Designing a nanobody against a PqqD family protein

A phenylalanine sits among the acidic side chains of a helix in the target, a PqqD family protein from Nostocales. Nearby runs a strand bearing neighbouring tyrosines.

Target sequence: MNQVTSILNQKLSIPENVLAQELNGEIVILNMDSETYYSLNSVGSRIWQLLANSENVETAMQQLLQIYLVDETALLRDVTEFVKELSKEELLISYDSQELEEESLL

The binder is a nanobody, which starts as: QVQLVESGGGLVQAGGSLRLSCAASGSTSTILGVGWYRQAPGKERELVAAIDFIEDTTYYADSVKGRFTISRDNAKNTVYLQMNSLKPEDTAVYYCAALKSYLGLYYWGQGTQVTVSS

Backbone model:
């Protein structure tokens, strides 16, 4: 409930030290800080870019539900886990609007 | 972060066997599955075998069915590819990849060379 609302309000971006390049129909990603290589298939790379270019996760979710005929609850769970994994690997940076409000109240 | 190290490659005669190992370390609890891929010179990387850790299911490419077996040793955080009845067309660099998200996020190992001589 609050956990779900918190993720939906997050604004995400791709860190400057992350390089992405299309190779052989996949996107290969290098995290320059960790010197680690990842790849995303076409679906995953579309979602990653959409998350990074949307106002927040909720906006990205609304677009994904228009593209894919999937259950909304299942998509939210999968996107939530995707964001968590990408953040662990430093392939996304997230902001929580509630966290921003909390900082301004200092 | 996950680190993957492949081992067990080498030179083998046609009809022989090799066992590849993919040892994982680091944040291994978030790995959803492991796939073995191969890439021959001038060819695209192809999926050879995979094991899904959640559904406990396996996949094999048609070209290797009946000859290759993927297995997992949870105690060692290692996935194996047993390759039997090897053919010259199996010659490639073999990579393991860890699936980090069902939305297609993979972490890749460095690869190990397999060469099958006729």
């Amino acid at each position: 409930m609050n956990q779900v609302t918190s993720i939906l309000n997050q604004k995400l971006s791709i860190p400057e030290n992350v390089l992405a390049q299309e190779l052989n129909g996949e996107i290969v990603i290098l995290n320059m800080d960790s010197e680690t290589y990842y790849s995303l298939n076409s679906v995953g790379s579309r979602i990653w870019q959409l998350l990074a270019n949307s106002e927040n996760v909720e906006t990205a979710m609304q677009q994904l539900l228009q593209i894919y005929l999937v259950d909304e609850t299942a998509l939210l769970r999968d996107v939530t886990e995707f964001v968590k994994e990408l953040s662990k690997e430093e392939l996304l940076i997230s902001y929580d609007s509630q966290e921003l409000e909390e900082e301004s109240l200092l | 972060q996950v680190q993957l190290v492949e081992s067990g490659g080498g030179l083998v005669q046609a009809g022989g066997s090799l066992r590849l190992s993919c040892a994982a370390s680091g944040s291994t609890s978030t790995i959803l599955g492991v796939g073995w891929y191969r890439q021959a010179p001038g060819k695209e990387r192809e999926l050879v075998a995979a094991i899904d850790f959640i559904e406990d299911t396996t996949y094999y490419a048609d070209s290797v069915k009946g000859r290759f077996t993927i297995s997992r040793d949870n105690a060692k955080n290692t996935v194996y590819l047993q390759m039997n009845s090897l053919k010259p067309e199996d010659t490639a660099v073999y990579y393991c990849a860890a699936l980090k998200s069902y939305l297609g996020l993979y972490y890749w190992g460095q690869g190990t060379q397999v060469t099958v001589s006729s």

Residues are numbered sequentially along each chain, not by an antibody scheme. All structures and binding effects here are computed rather than measured, and may be mistaken. Each variant is made from the running best and compared with it.

What does Leu105Ile do in the binder's CDR3 loop, given that the starting design has no reliable pose from which to read contacts?

Result: The variant is predicted to bind worse. It has no reliable pose either, so contacts cannot explain the difference.

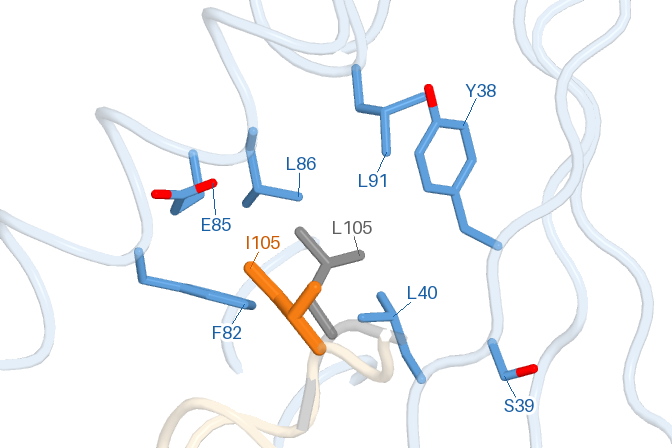
Leu105Ile, with the old side chain gray, the new one orange and target residues, including Tyr38, Leu40 and Leu86, blue. Throughout, dashed lines are the polar contacts of just the one model drawn; the discussion ignores those that don't recur across predictions.

What about Lys100Arg, Gly104Lys and Leu105Tyr together, all in CDR3 of the starting design?

Result: Predicted binding is weaker. The placement stays uncertain, and no single replacement can be blamed.

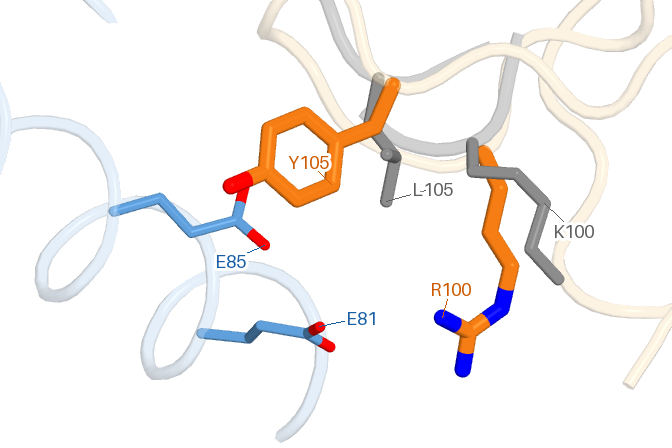
Leu105Tyr and Lys100Arg near target Glu81 and Glu85, with the old binder laid onto the new pose.

How does Lys100His fare alone, putting a ring in place of a long, charged side chain?

Result: It is expected to reduce affinity, with no dependable structure to suggest why.

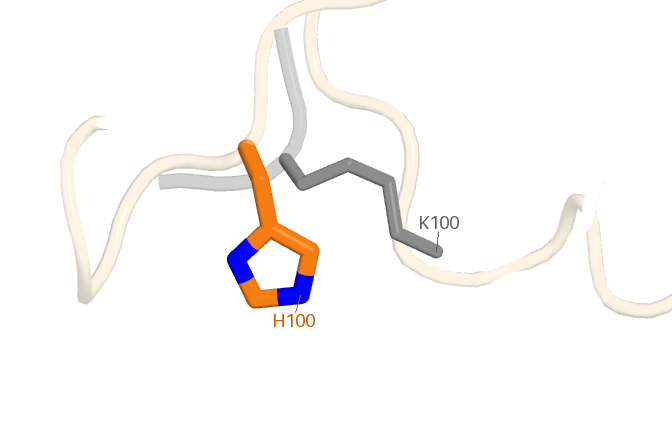
Lys100His, with the old binder laid onto the new pose and no target residue close enough to draw.

What happens with Leu105Phe, which puts a larger hydrophobic residue into the starting loop?

Result: The replacement is predicted to be harmless, though no real gain. The pose is still unresolved, and the starting design remains the running best.

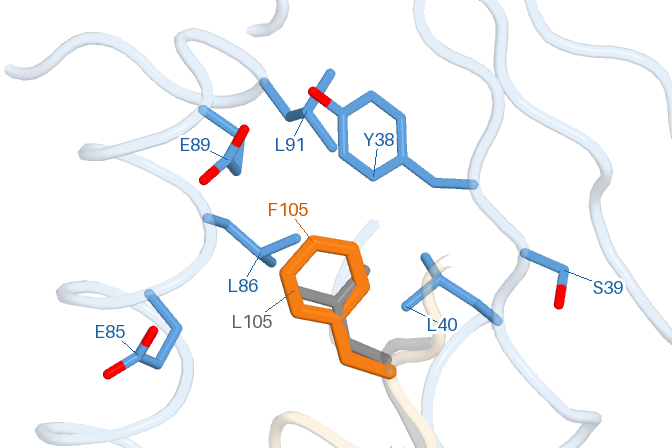
Leu105Phe among target residues including Tyr38, Leu40 and Leu86.

What comes of combining Thr30Leu in CDR1 with Ser101Thr and Tyr107Val in CDR3?

Result: This variant is expected to be a far stronger binder and becomes the running best. A credible pose emerges, with binder Leu30 against target Glu85, Thr101 against target Phe82 and Glu85, and Val107 against target Tyr38. The smaller valine may let CDR3 approach the target's strand, but the variant does not separate the three effects.

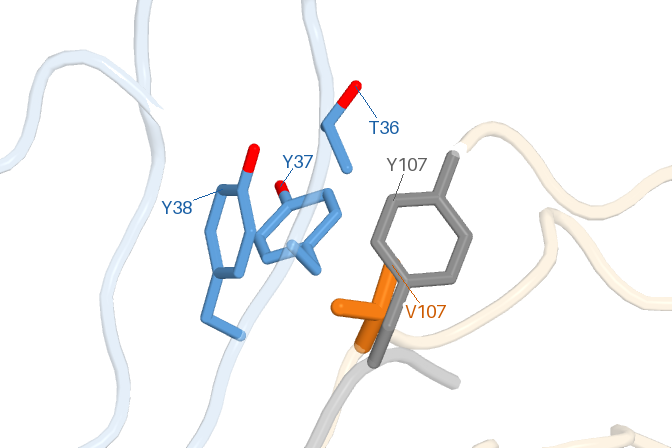
Tyr107Val beside target Thr36, Tyr37 and Tyr38.

How do Thr101Leu, Leu103Ser and Gly104His affect CDR3? Beforehand, Thr101 touches target Phe82 and Glu85, Leu103 nestles against target Ile47, Asp78 and Phe82, and Gly104 shares a backbone hydrogen bond with target Asn41.

Result: Predicted binding is far weaker, and the set is dropped. The pose is no longer trustworthy. Losing the hydrophobic leucine or crowding the positions around it could be responsible.

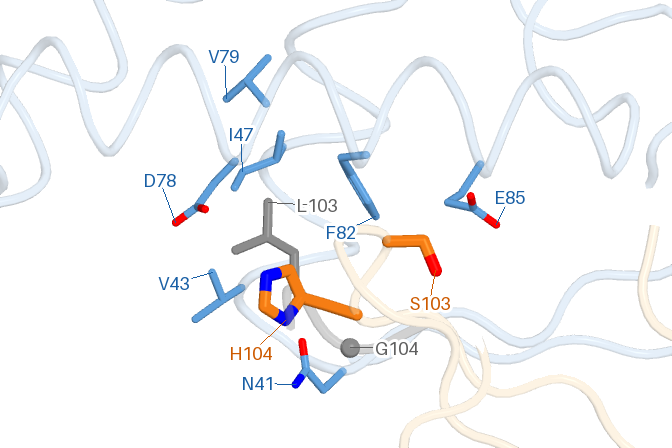
Leu103Ser and Gly104His laid onto the earlier pose, near target Asn41, Ile47, Asp78 and Phe82.

What does Thr101Ser do, restoring the original residue where threonine meets target Phe82 and Glu85?

Result: It is expected to enhance affinity greatly, and it is carried forward. Serine keeps the Phe82 contact but leaves Glu85, while binder Gln1 gains a hydrogen bond to target Glu90. Space beside the helix may be too tight for threonine's extra methyl group. The earlier gain therefore seems to come from Thr30Leu, Tyr107Val or both.

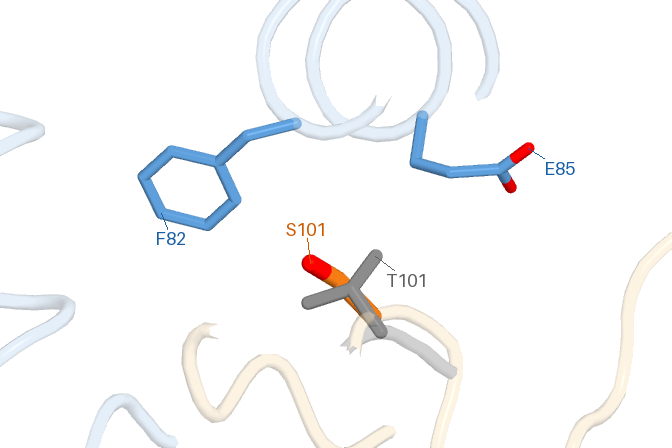
Thr101Ser beside target Phe82 and Glu85.

And Ser101Lys, which replaces the serine touching target Phe82 with a positive residue near the acidic helix?

Result: The variant is predicted to bind far worse, so serine stays. No convincing pose remains. Any charge attraction is probably outweighed by lysine's size, in keeping with the preference for serine over threonine.

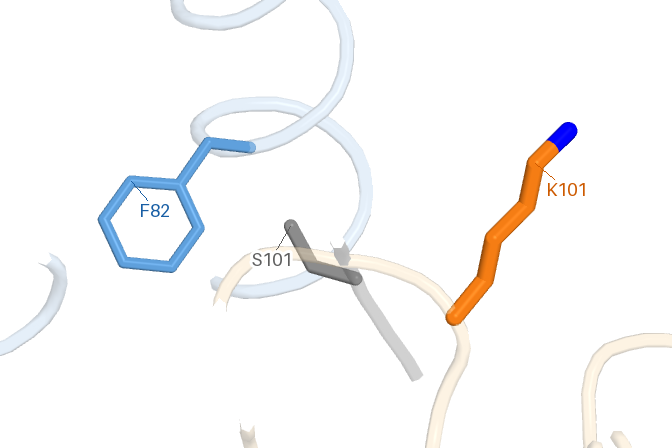
Ser101Lys next to target Phe82.

What is the effect of Lys100Leu, where the CDR3 lysine forms salt bridges with target Glu85 and Glu89?

Result: The replacement is predicted to be helpful and joins the running best. Leucine rests against Glu89, the salt bridges go, and binder Leu105 loses touch with target Glu85. These contacts alone do not explain the gain. Exposed salt bridges often barely repay the cost of shedding water, so a nonpolar contact may serve better. Simply removing the charge may not suffice, given the earlier histidine variant.

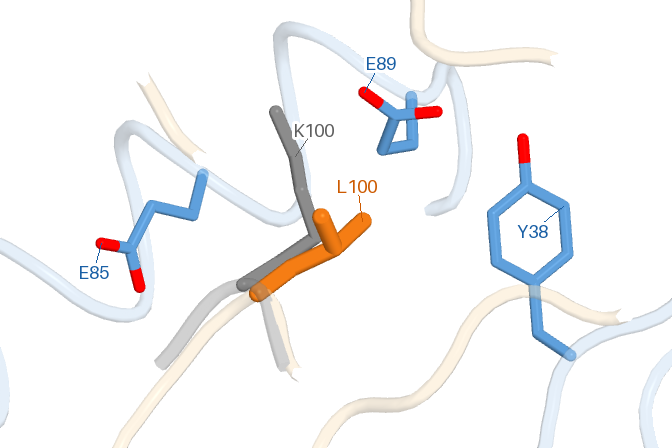
Lys100Leu with target Tyr38, Glu85 and Glu89.

What follows from Leu100Lys, Ser101Leu and Leu105Val together? In the running best, Leu100 touches target Glu89, Ser101 touches target Phe82, and Leu105 lies among target Tyr38, Leu40 and Leu86.

Result: A far weaker binder is expected, and none of the three is kept. The pose becomes uncertain. Undoing the previous gain, enlarging residue 101 and shortening residue 105 could each contribute.

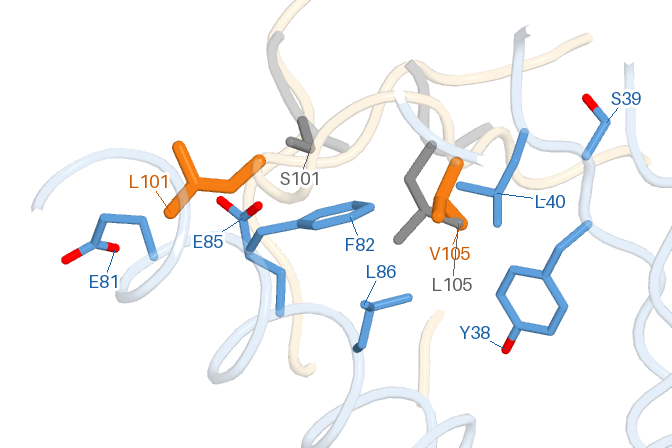
Ser101Leu and Leu105Val laid onto the earlier pose, near target Tyr38, Leu40, Phe82 and Leu86.

How does Leu30Glu fare in CDR1, where the leucine now only grazes target Lys88 and Glu89?

Result: Predicted binding is stronger, making this the running best. The glutamate forms a salt bridge with Lys88 and leans on target Glu85. Elsewhere, binder Leu105 regains target Glu85, and framework Trp108 comes against target Ser39. These gains apparently outweigh repulsion from the target's nearby Glu85 and Glu89.

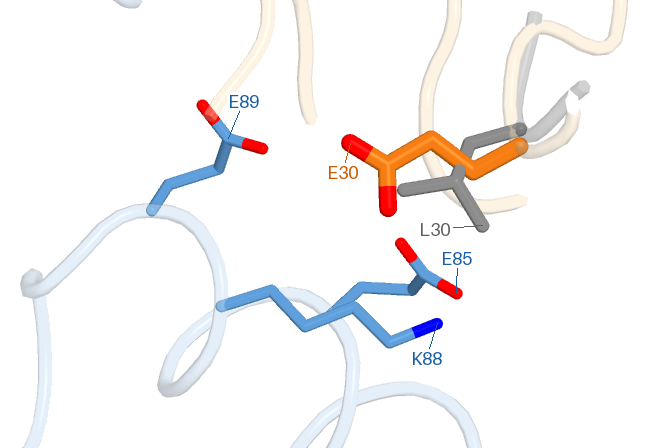
Leu30Glu with target Glu85, Lys88 and Glu89.

What does Leu105Ile do in this setting, with the leucine touching target Tyr38, Leu40, Glu85 and Leu86?

Result: It is predicted to be harmful and is not kept. Isoleucine holds on to target Leu40 and Leu86 and reaches Phe82, but gives up Tyr38 and Glu85. Binder Ser101 also loses its contact with Phe82. Branching next to the backbone probably makes the side chain less able to span strand and helix.

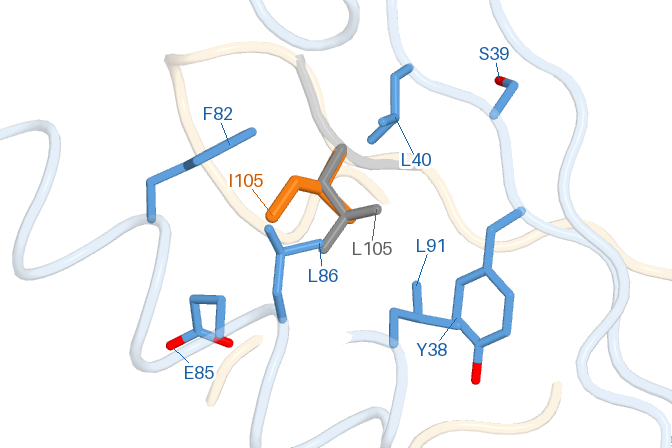
Leu105Ile among target Tyr38, Leu40, Phe82, Glu85 and Leu86.

What if Gly104Ser, Leu105Gly and Tyr106Leu are made at once? Here binder Leu105 lies between the target's strand and helix, while Gly104 and Tyr106 bond backbone to backbone with target Asn41 and Ser39, respectively.

Result: The combination is expected to reduce affinity sharply, so the running best stands. The binder can no longer be placed reliably. Losing the leucine side chain is a plausible cause, though it is not tested alone.

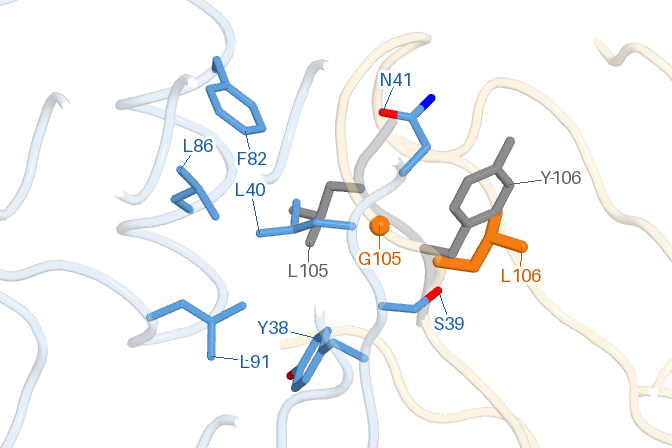
Leu105Gly and Tyr106Leu laid onto the earlier pose, near target Tyr38, Ser39, Leu40 and Asn41.

What about Tyr106Phe, which takes the hydroxyl off the CDR3 residue paired with the backbone of target Ser39?

Result: Predicted binding is about the same, and tyrosine stays. The backbone hydrogen bond persists, suggesting that the hydroxyl contributes little.

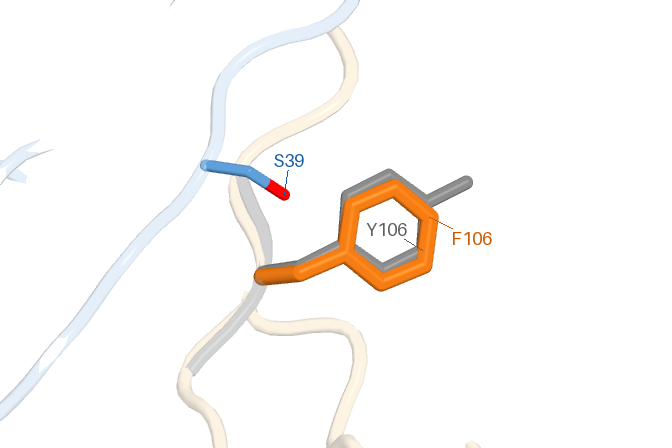
Tyr106Phe beside target Ser39.

How does Gly104Ser fare alone, adding a side chain where the binder's backbone bonds to that of target Asn41?

Result: The variant is predicted to bind worse, so glycine is retained. Serine touches Asn41 and hydrogen bonds to its side chain and backbone, but the original backbone pairing is gone. Binder Leu103 also loses its backbone bond to target Gly44, and Ser101 its contact with target Phe82. Even a small side chain seems to unseat the loop.

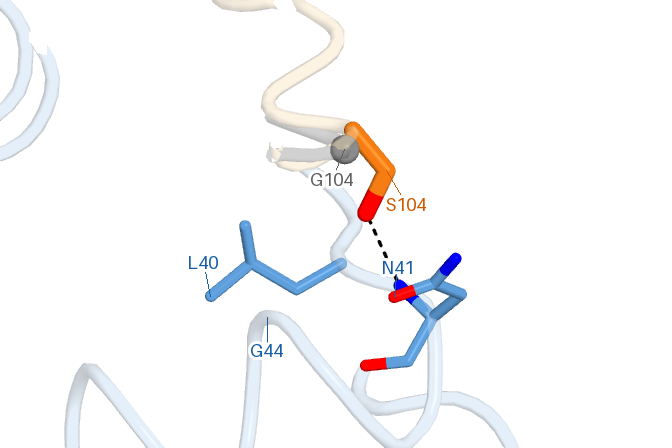
Gly104Ser with target Leu40, Asn41 and Gly44.

What does Leu105Val do by itself, shortening the side chain that meets target Tyr38, Leu40, Glu85 and Leu86?

Result: This is expected to be a far weaker binder, and leucine stays. Like isoleucine, valine touches target Leu40, Phe82 and Leu86 but misses Tyr38 and Glu85. Binder Ser101 no longer rests on target Phe82, nor Trp108 on target Ser39. Valine has the same early branching with less bulk to fill the space, which may explain the larger loss.

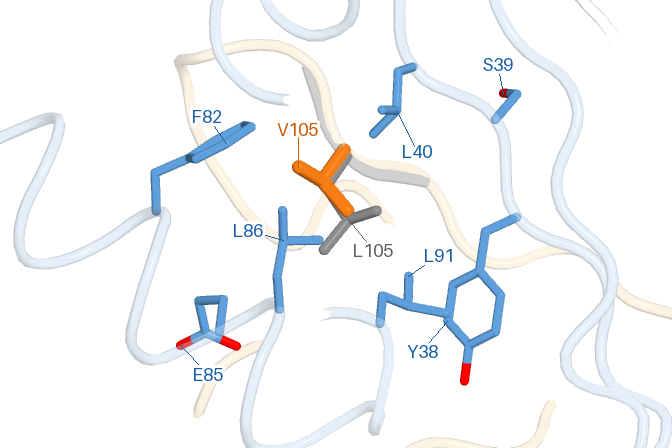
Leu105Val among target Tyr38, Leu40, Phe82, Glu85 and Leu86.

The best design overall carries Thr30Glu, Lys100Leu and Tyr107Val, and is predicted to bind far better than the start, with a confidently modelled interface. Its sequence is: QVQLVESGGGLVQAGGSLRLSCAASGSTSEILGVGWYRQAPGKERELVAAIDFIEDTTYYADSVKGRFTISRDNAKNTVYLQMNSLKPEDTAVYYCAALLSYLGLYVWGQGTQVTVSS

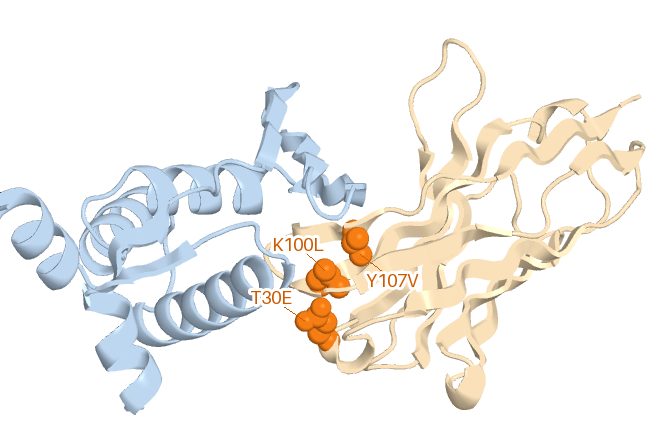
The whole final complex, with the target pale blue, the binder pale orange and the side chains that differ from the start as orange spheres.

What does this target want from a binder? The predictions favor a CDR3 that runs along the target's strand. Binder Leu103, Gly104, Tyr106 and the adjoining framework Trp108 make backbone hydrogen bonds with target Gly44, Asn41, Ser39 and Tyr37, respectively. Glycine is preferred at binder position 104, while tyrosine and phenylalanine serve about equally at 106.

Hydrophobic side chains complete the fit. Binder Leu105 spans strand and helix, Leu103 lies against target Ile47 and Phe82, and Val107 meets target Tyr38, although positions 103 and 107 are never varied alone. Along the helix, the predictions favor a small serine at binder position 101, which touches target Phe82 and hydrogen bonds to Glu81, leucine at 100, and glutamate at 30 to pair with target Lys88. The binder's Gln1 and Val2 add hydrogen bonds around target Glu89 and Glu90.

The predictions argue against larger residues at binder position 101, a side chain at 104, and isoleucine or valine at 105. They also give no support to adding positive charge merely because the target's helix is acidic.